The target is a CXXC motif containing zinc binding protein from Entomobryomorpha.

Target sequence: MGKLGLQISARLESVKQIEVCGSDFRWYIKTRCTNCGELSDKWQYVTVSETHEGRTGRSDCHMKAKCKGCTREVSLVILEDTIKPYIYNEDKEEEFQTIVVFEGRGVEVADFEFRGGWVVKALNSSTSFDNVDLTEKDWADFDERSGESVAIYELQHKIVRA

Starting minibinder sequence: NPALEAQLEEYAAKYYELRQKLREAQEYREAVEAAARAGEGGEDLRKAIAALERFEEYLERKIRRVREKMIRLEEEMERHQ

Modelled complex:
């Protein structure tokens, strides 16, 4: 059973933070079987709101499957209390920050892909941009309250042992 | 191919949404420029104009990327007819 953290980094322009909103946010991932090494061939998503009952009914998980290579039953949990925003820090620009931790049984998260559903908060106003699409790893908008351009560039991710 | 058609429709919707956003940004920038010519001044208006120009450049790039993807999908659909 292993915990893997998703870290991201970005260059932010007039952005306070990047966050996820709600239990329906879709985390798009690929997984690897820890028994046979089989890597999932397609992107799949997991959400906090979609749960599956465990084998004994004692613990819920967010993904439950059998490995295509070895048929071992595997499961994955999003650790909800680890979900954090990526926060602008002028002293540590573009440093990686952990935004979520996954815990796998028989499986590990191997990759992540940015898609839509992000929330971006402006640095110099109360403006919030909802349902932001980060699929192409850049984004910009105009903040009418501050009269400033807001942007996200150089978006990167990595998976680390937590 | 229904999967390719659905994908193309999704990109088309995105394209028109981005075009609408671009028009709105351009109209707003023109209004700010008109206010500046009328003697309303200051650094705030100049900064807002520059910010809108940066946002418009972003929208233009995004529109180009979406259009290129639509073209590639149309070519894929023609090859598999």

All structures and changes in binding described here are computed, and none has been measured.

## Variant 1: position 48

The change p.Ala48Arg replaces a residue on the binder's second helix that only grazes target Phe142 and Gly147. Predicted affinity is higher, and this variant becomes the parent, the design on which subsequent changes are made and judged. Arg48 hydrogen-bonds to the backbone of target Glu144 and rests against Gly147. Its length probably lets it reach a loop that alanine cannot engage.

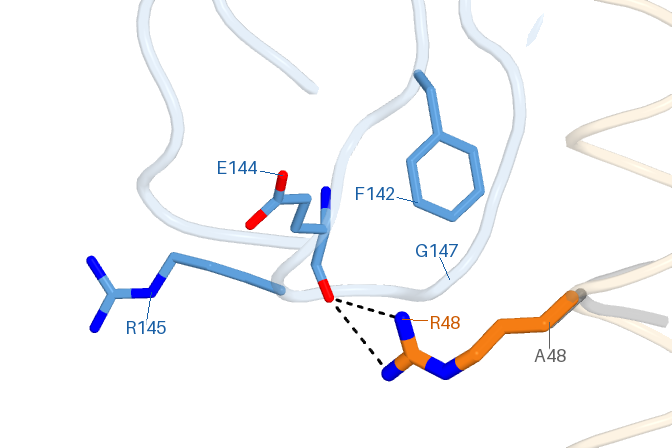
The p.Ala48Arg site near target Phe142, Glu144 and Gly147, with the old side chain in gray, the new in orange and target residues in blue. These views use one predicted model apiece and draw its polar contacts as dashes; only those that persist from model to model count as bonds in the text.

## Variant 2: position 11

On the binder's first helix, p.Tyr11Lys replaces a tyrosine with no stable target contact. The variant ranks level with the parent and is not kept. Lysine finds no lasting partner either, which may explain the indifference.

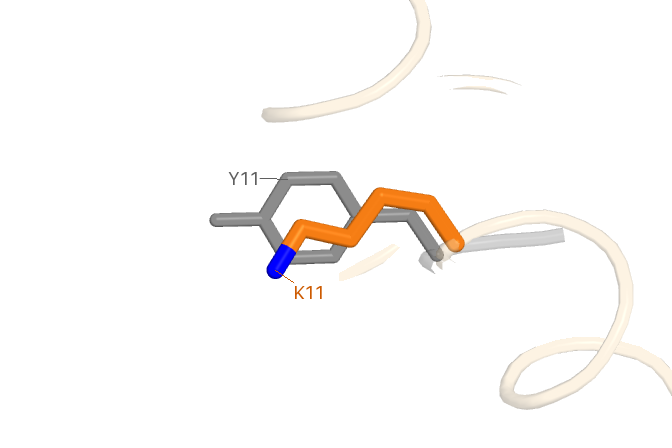
The p.Tyr11Lys site, with no target residue near enough to draw.

## Variant 3: positions 48, 51, 54 and 55

This variant combines p.Arg48Asn, p.Ala51Tyr, p.Arg54His and p.Phe55Lys. In the parent, Arg48 holds the target's Glu144 backbone, Ala51 lies against target Phe142, Glu148 and Ser149, Arg54 touches Ser149, and Phe55 covers the target strand from Ala140 to Phe142.

The combination is expected to hurt greatly, and no reliable binding arrangement emerges. Crowding at 51 and a charge in place of the ring at 55 are plausible causes, though neither is isolated.

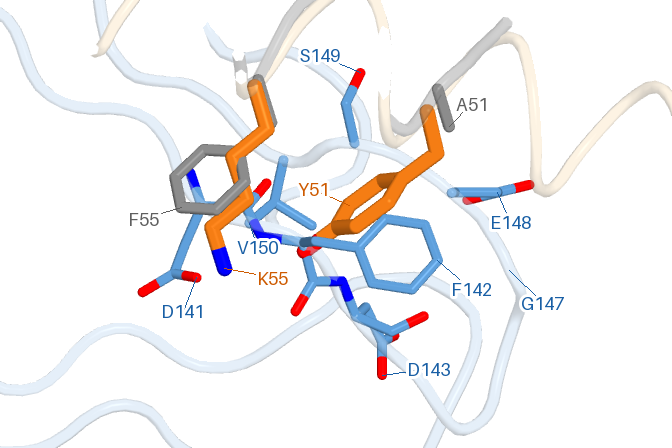
The p.Ala51Tyr and p.Phe55Lys changes laid onto the parent's pose, near target Asp141, Phe142, Glu148 and Ser149.

## Variant 4: position 59

The change p.Leu59Ala shortens a second-helix residue that has no persistent contact with the target. It underperforms in silico. Ala59 also makes no steady contact, and binder Lys21 gains a salt bridge to target Asp141, so the contacts do not explain the decline. Leucine may support the binder's own fold.

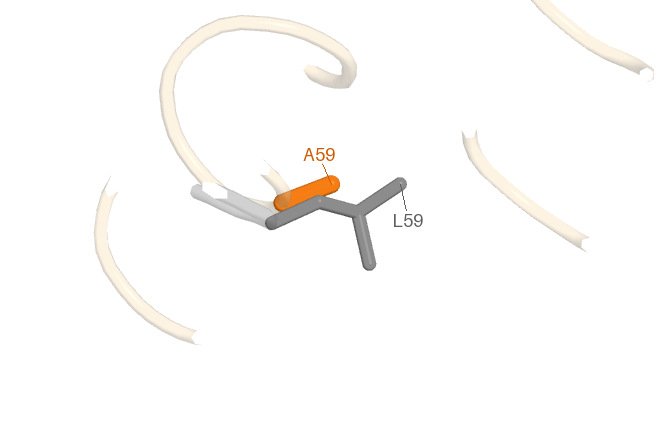
The p.Leu59Ala site, with no target residue within drawing range.

## Variant 5: positions 31, 51, 55 and 69

Here p.Ala31Glu accompanies p.Ala51Gly, p.Phe55Leu and p.Lys69Arg. Ala31 has no regular target partner, Ala51 and Phe55 both meet target Phe142, and Lys69 pairs with target Glu136.

Predicted affinity is essentially unchanged, so the parent stays. Leu55 keeps target Ala140 and Asp141 but loses Phe142, which Gly51 only brushes. Arg69 preserves the Glu136 bridge, while binder Lys62 loses its own. Binder Lys47 gains contacts with the target's Ser146 backbone and Gly147, perhaps offsetting these losses.

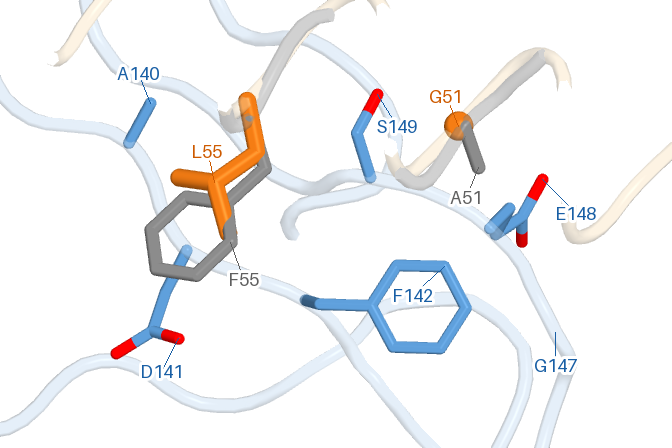
The p.Phe55Leu and p.Ala51Gly changes beside target Ala140, Asp141, Phe142 and Ser149.

## Variant 6: positions 28, 52, 55 and 65

The changes are p.Tyr28Phe, p.Leu52Phe, p.Phe55Val and p.Arg65Ile. The first three original residues surround target Phe142, while Arg65 bridges to target Glu136 and Asp138.

This variant ranks far worse. Phe52 and Val55 still touch target Phe142, but Phe28 leaves it, Val55 misses Ala140, and Ile65 forms neither bridge. Binder Arg48 and Lys62 also lose polar contacts. A new bridge from binder Arg61 to target Asp138 apparently cannot compensate for such widespread disruption.

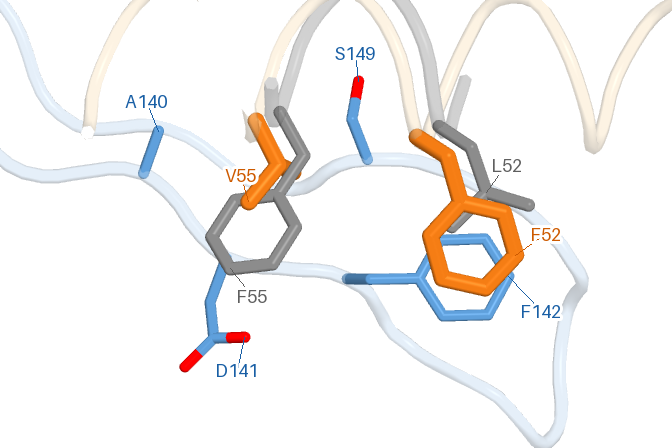
The p.Phe55Val and p.Leu52Phe changes with target Ala140, Asp141 and Phe142.

## Variant 7: positions 48, 51, 55 and 65

Together, p.Arg48Phe, p.Ala51Phe, p.Phe55Ile and p.Arg65Gln replace the binder's link to the target's Glu144 backbone, two residues lying against Phe142, and a partner of Glu136 and Asp138.

Predicted affinity is much lower, and the complex cannot be modelled with confidence. As in variant 3, a large ring at 51 coincides with the loss of Arg48 and Phe55, leaving the individual effects unresolved.

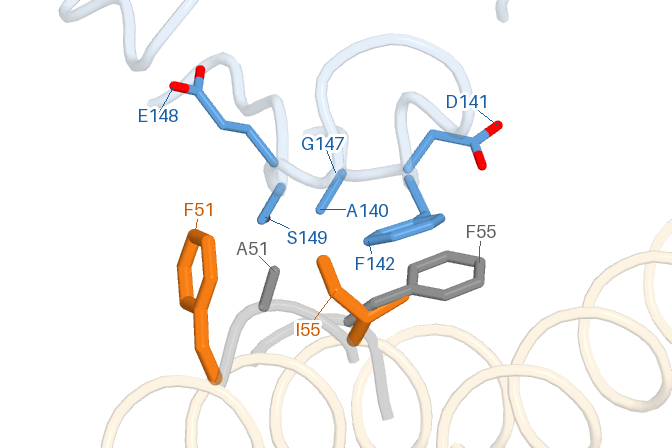
The p.Ala51Phe and p.Phe55Ile changes near target Ala140, Phe142, Glu148 and Ser149.

## Variant 8: positions 11, 51, 61 and 80

This variant brings together p.Tyr11Lys, p.Ala51Gly, p.Arg61Trp and p.His80Asn. Tyr11 and His80 lack steady target contacts, Ala51 sits against target Phe142, Glu148 and Ser149, and Arg61 just reaches target Tyr153.

The variant outperforms the parent in silico and replaces it, carrying all four changes forward. Lys11 now bridges to target Glu136, which binder Arg65 releases. Trp61 leans on target Asp138, Gly51 skims the target surface, and Asn80 remains uninvolved. Binder Tyr28 and Lys47 gain hydrogen bonds to target Glu144 and the Ser146 backbone, respectively.

Glycine may let the helix settle closer while tryptophan adds contact area. No single change can be credited, however, and p.Tyr11Lys alone was neutral.

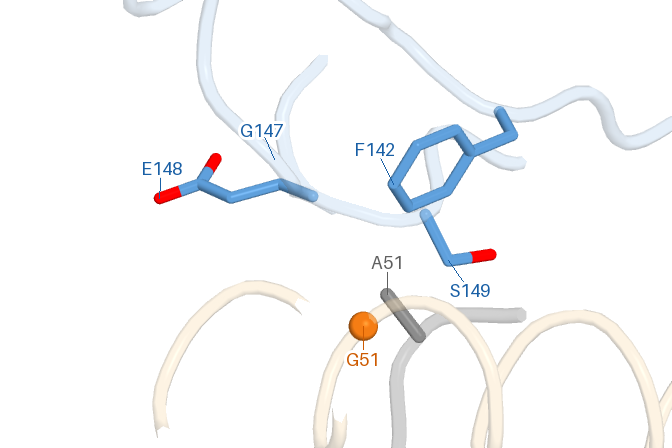
The p.Ala51Gly site facing target Phe142, Gly147, Glu148 and Ser149.

## Variant 9: positions 47, 54, 55 and 62

The next set is p.Lys47Met, p.Arg54Lys, p.Phe55Leu and p.Lys62Arg. In the new parent, Lys47 engages target Ser146 and Glu148, Arg54 pairs with target Glu13 close to the like-charged Arg11, Phe55 covers Ala140 to Phe142, and Lys62 pairs with Asp138.

The result is inferior by the score. Lys54 and Arg62 retain their salt bridges, but Met47 only rests on target Gly147, and Leu55 again loses Phe142. Binder Tyr28 and Arg48 give up a hydrogen bond and a salt bridge to target Glu144. The weakened polar network may outweigh new contacts, including one from binder Lys14 to target Asp133.

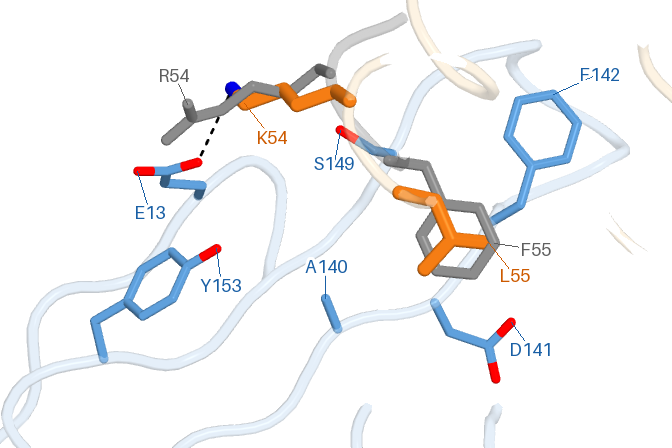
The p.Phe55Leu and p.Arg54Lys changes with target Glu13, Ala140, Phe142 and Ser149.

## Variant 10: positions 52, 55, 58 and 65

Here the binder receives p.Leu52Gln, p.Phe55Leu, p.Tyr58Trp and p.Arg65Gly. Leu52 and Phe55 contact target Phe142. Tyr58 lies against target Trp139, Ala140 and Tyr153 and hydrogen-bonds to Asp138, which Arg65 also engages.

In silico, the variant underperforms by a wide margin. Gln52 still touches target Phe142, but Leu55 does not. Trp58 loses Tyr153 and the hydrogen bond, Gly65 loses the salt bridge, and the hold on target Glu144 loosens. Reduced hydrophobic packing and a helix-destabilizing glycine could both contribute.

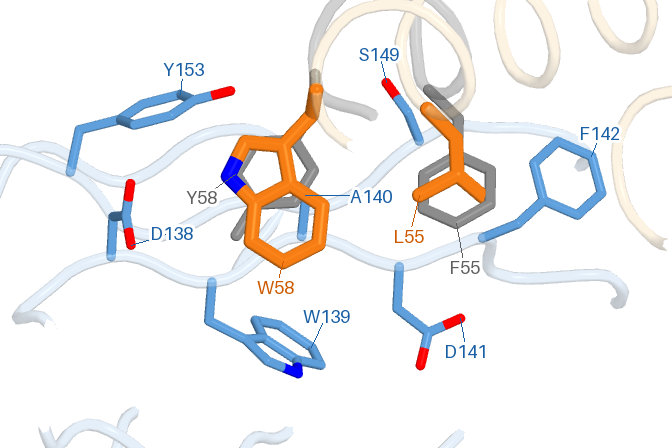
The p.Tyr58Trp and p.Phe55Leu changes near target Asp138, Trp139, Phe142 and Tyr153.

## Variant 11: position 58

On its own, p.Tyr58Arg replaces the ring that meets target Trp139, Ala140 and Tyr153 and hydrogen-bonds to Asp138. It is expected to hurt. Arg58 keeps only Ala140 and Tyr153, and its charge is probably ill suited to this largely nonpolar patch.

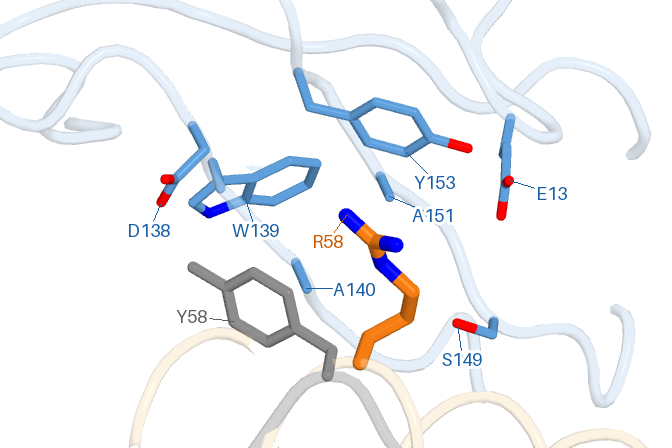
The p.Tyr58Arg site with target Asp138, Trp139, Ala140 and Tyr153.

## Variant 12: position 52

The change p.Leu52Glu alters a binder residue lying against target Phe142. Predicted affinity is lower. Glu52 still touches the ring, but binder Tyr28 loses its contacts with target Glu144, and Arg48 loses its salt bridge there. A carboxylate is likely a poor neighbor for both an aromatic ring and an acidic loop.

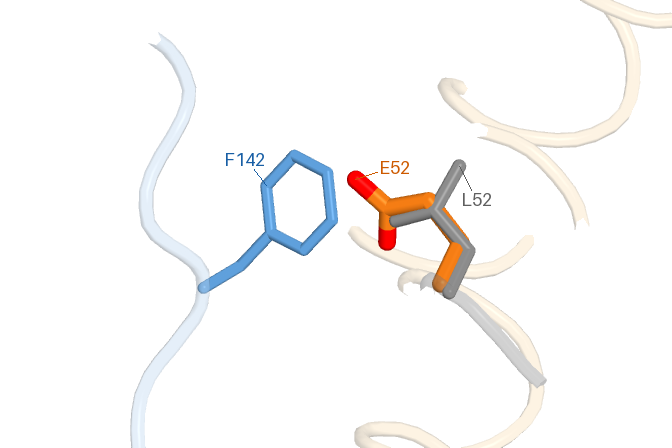
The p.Leu52Glu site beside target Phe142.

## Variant 13: position 58

With p.Tyr58Leu, an aliphatic side chain replaces the tyrosine spanning target Asp138, Trp139, Ala140 and Tyr153. The score scarcely distinguishes it from the parent, which is retained. Leu58 contacts target Ala140 and Ala151, while binder Trp61 picks up Tyr153 and Arg65 bonds to the Glu136 backbone. The tyrosine's ring and hydroxyl thus seem dispensable when other packing compensates.

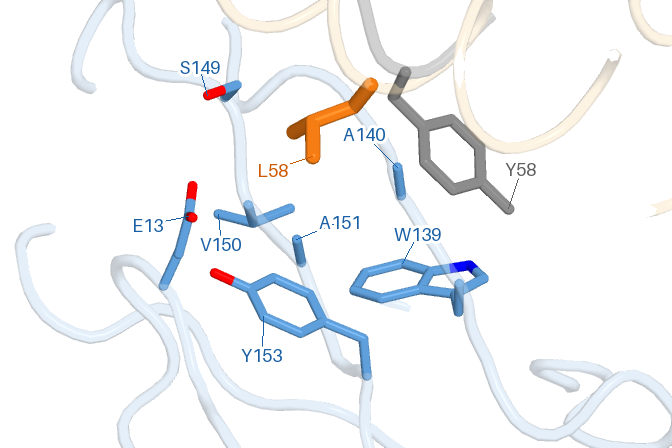
The p.Tyr58Leu site with target Trp139, Ala140, Ala151 and Tyr153.

## Variant 14: position 58

The change p.Tyr58Lys replaces the same tyrosine, with its hydrogen bond to target Asp138 and its packing around Ala140. The variant ranks worse. Lys58 bridges to target Glu13, hydrogen-bonds to Ser149 and touches Ala140, Ala151 and Tyr153. Since arginine also ranks worse and leucine does not, these new bonds probably fail to repay the cost of partly burying a charge.

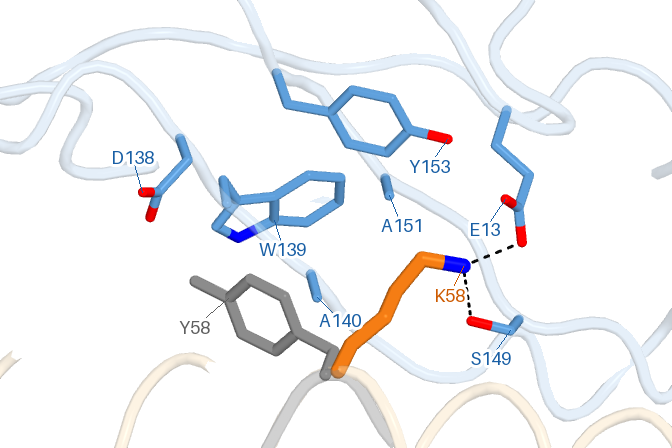
The p.Tyr58Lys site with target Glu13, Ala140, Ser149 and Tyr153.

## Variant 15: positions 11, 28, 55 and 69

This variant combines p.Lys11Thr, p.Tyr28Glu, p.Phe55Tyr and p.Lys69Met. Both lysines pair with target Glu136, Tyr28 contacts target Phe142 and Glu144, and Phe55 covers Ala140 to Phe142.

The set is expected neither to help nor to hurt, and it is not adopted. Both Glu136 bridges disappear, and Glu28 sits near the like-charged target Glu144. Tyr55 preserves the strand contacts, however, and binder Arg48 gains contact with target Phe142. Central packing may matter more than these outer interactions.

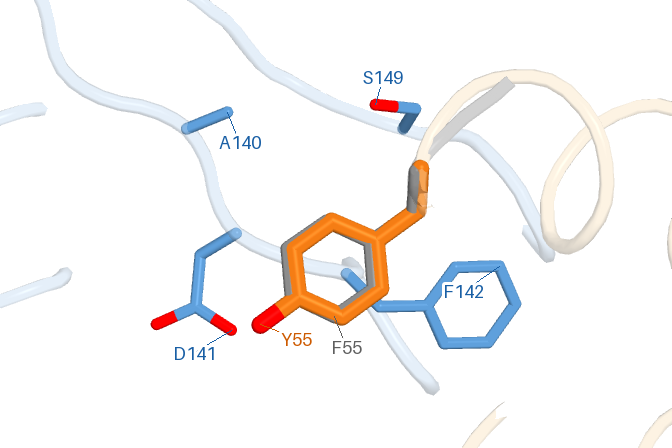
The p.Phe55Tyr site with target Ala140, Asp141, Phe142 and Ser149.

## The resulting design

Variant 8 is the best design overall and ranks far better than the start, with a confidently modelled interface. It carries p.Tyr11Lys, p.Ala48Arg, p.Ala51Gly, p.Arg61Trp and p.His80Asn.

Final sequence: NPALEAQLEEKAAKYYELRQKLREAQEYREAVEAAARAGEGGEDLRKRIAGLERFEEYLEWKIRRVREKMIRLEEEMERNQ

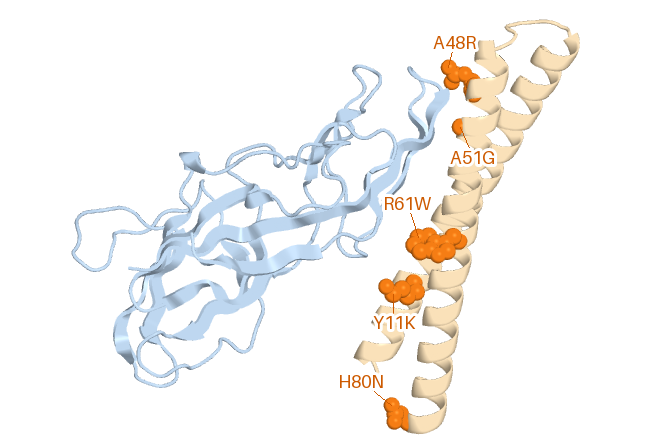
The whole final complex, with the target in pale blue, the binder in pale orange and side chains that differ from the start as orange spheres.

The predictions favor a helix laid along target residues Trp139 to Phe142. At its center, they favor a small binder residue at 51, leucine at 52, phenylalanine or perhaps tyrosine at 55, and tyrosine or leucine at 58. The evidence for 51 and 55 comes only from combined changes.

Around this core, Arg48 reaching the target's Glu144 loop is the one gain traced to a single change. Binder Lys47, Arg54, Lys62 and Arg65 complement target Glu148, Glu13 and Asp138, and Trp61 adds packing on Asp138, while the bridges to Glu136 appear less important. The predictions argue against negative charge at 52, positive charge at 58, trimming Leu59 to alanine and, more tentatively, large rings at 51.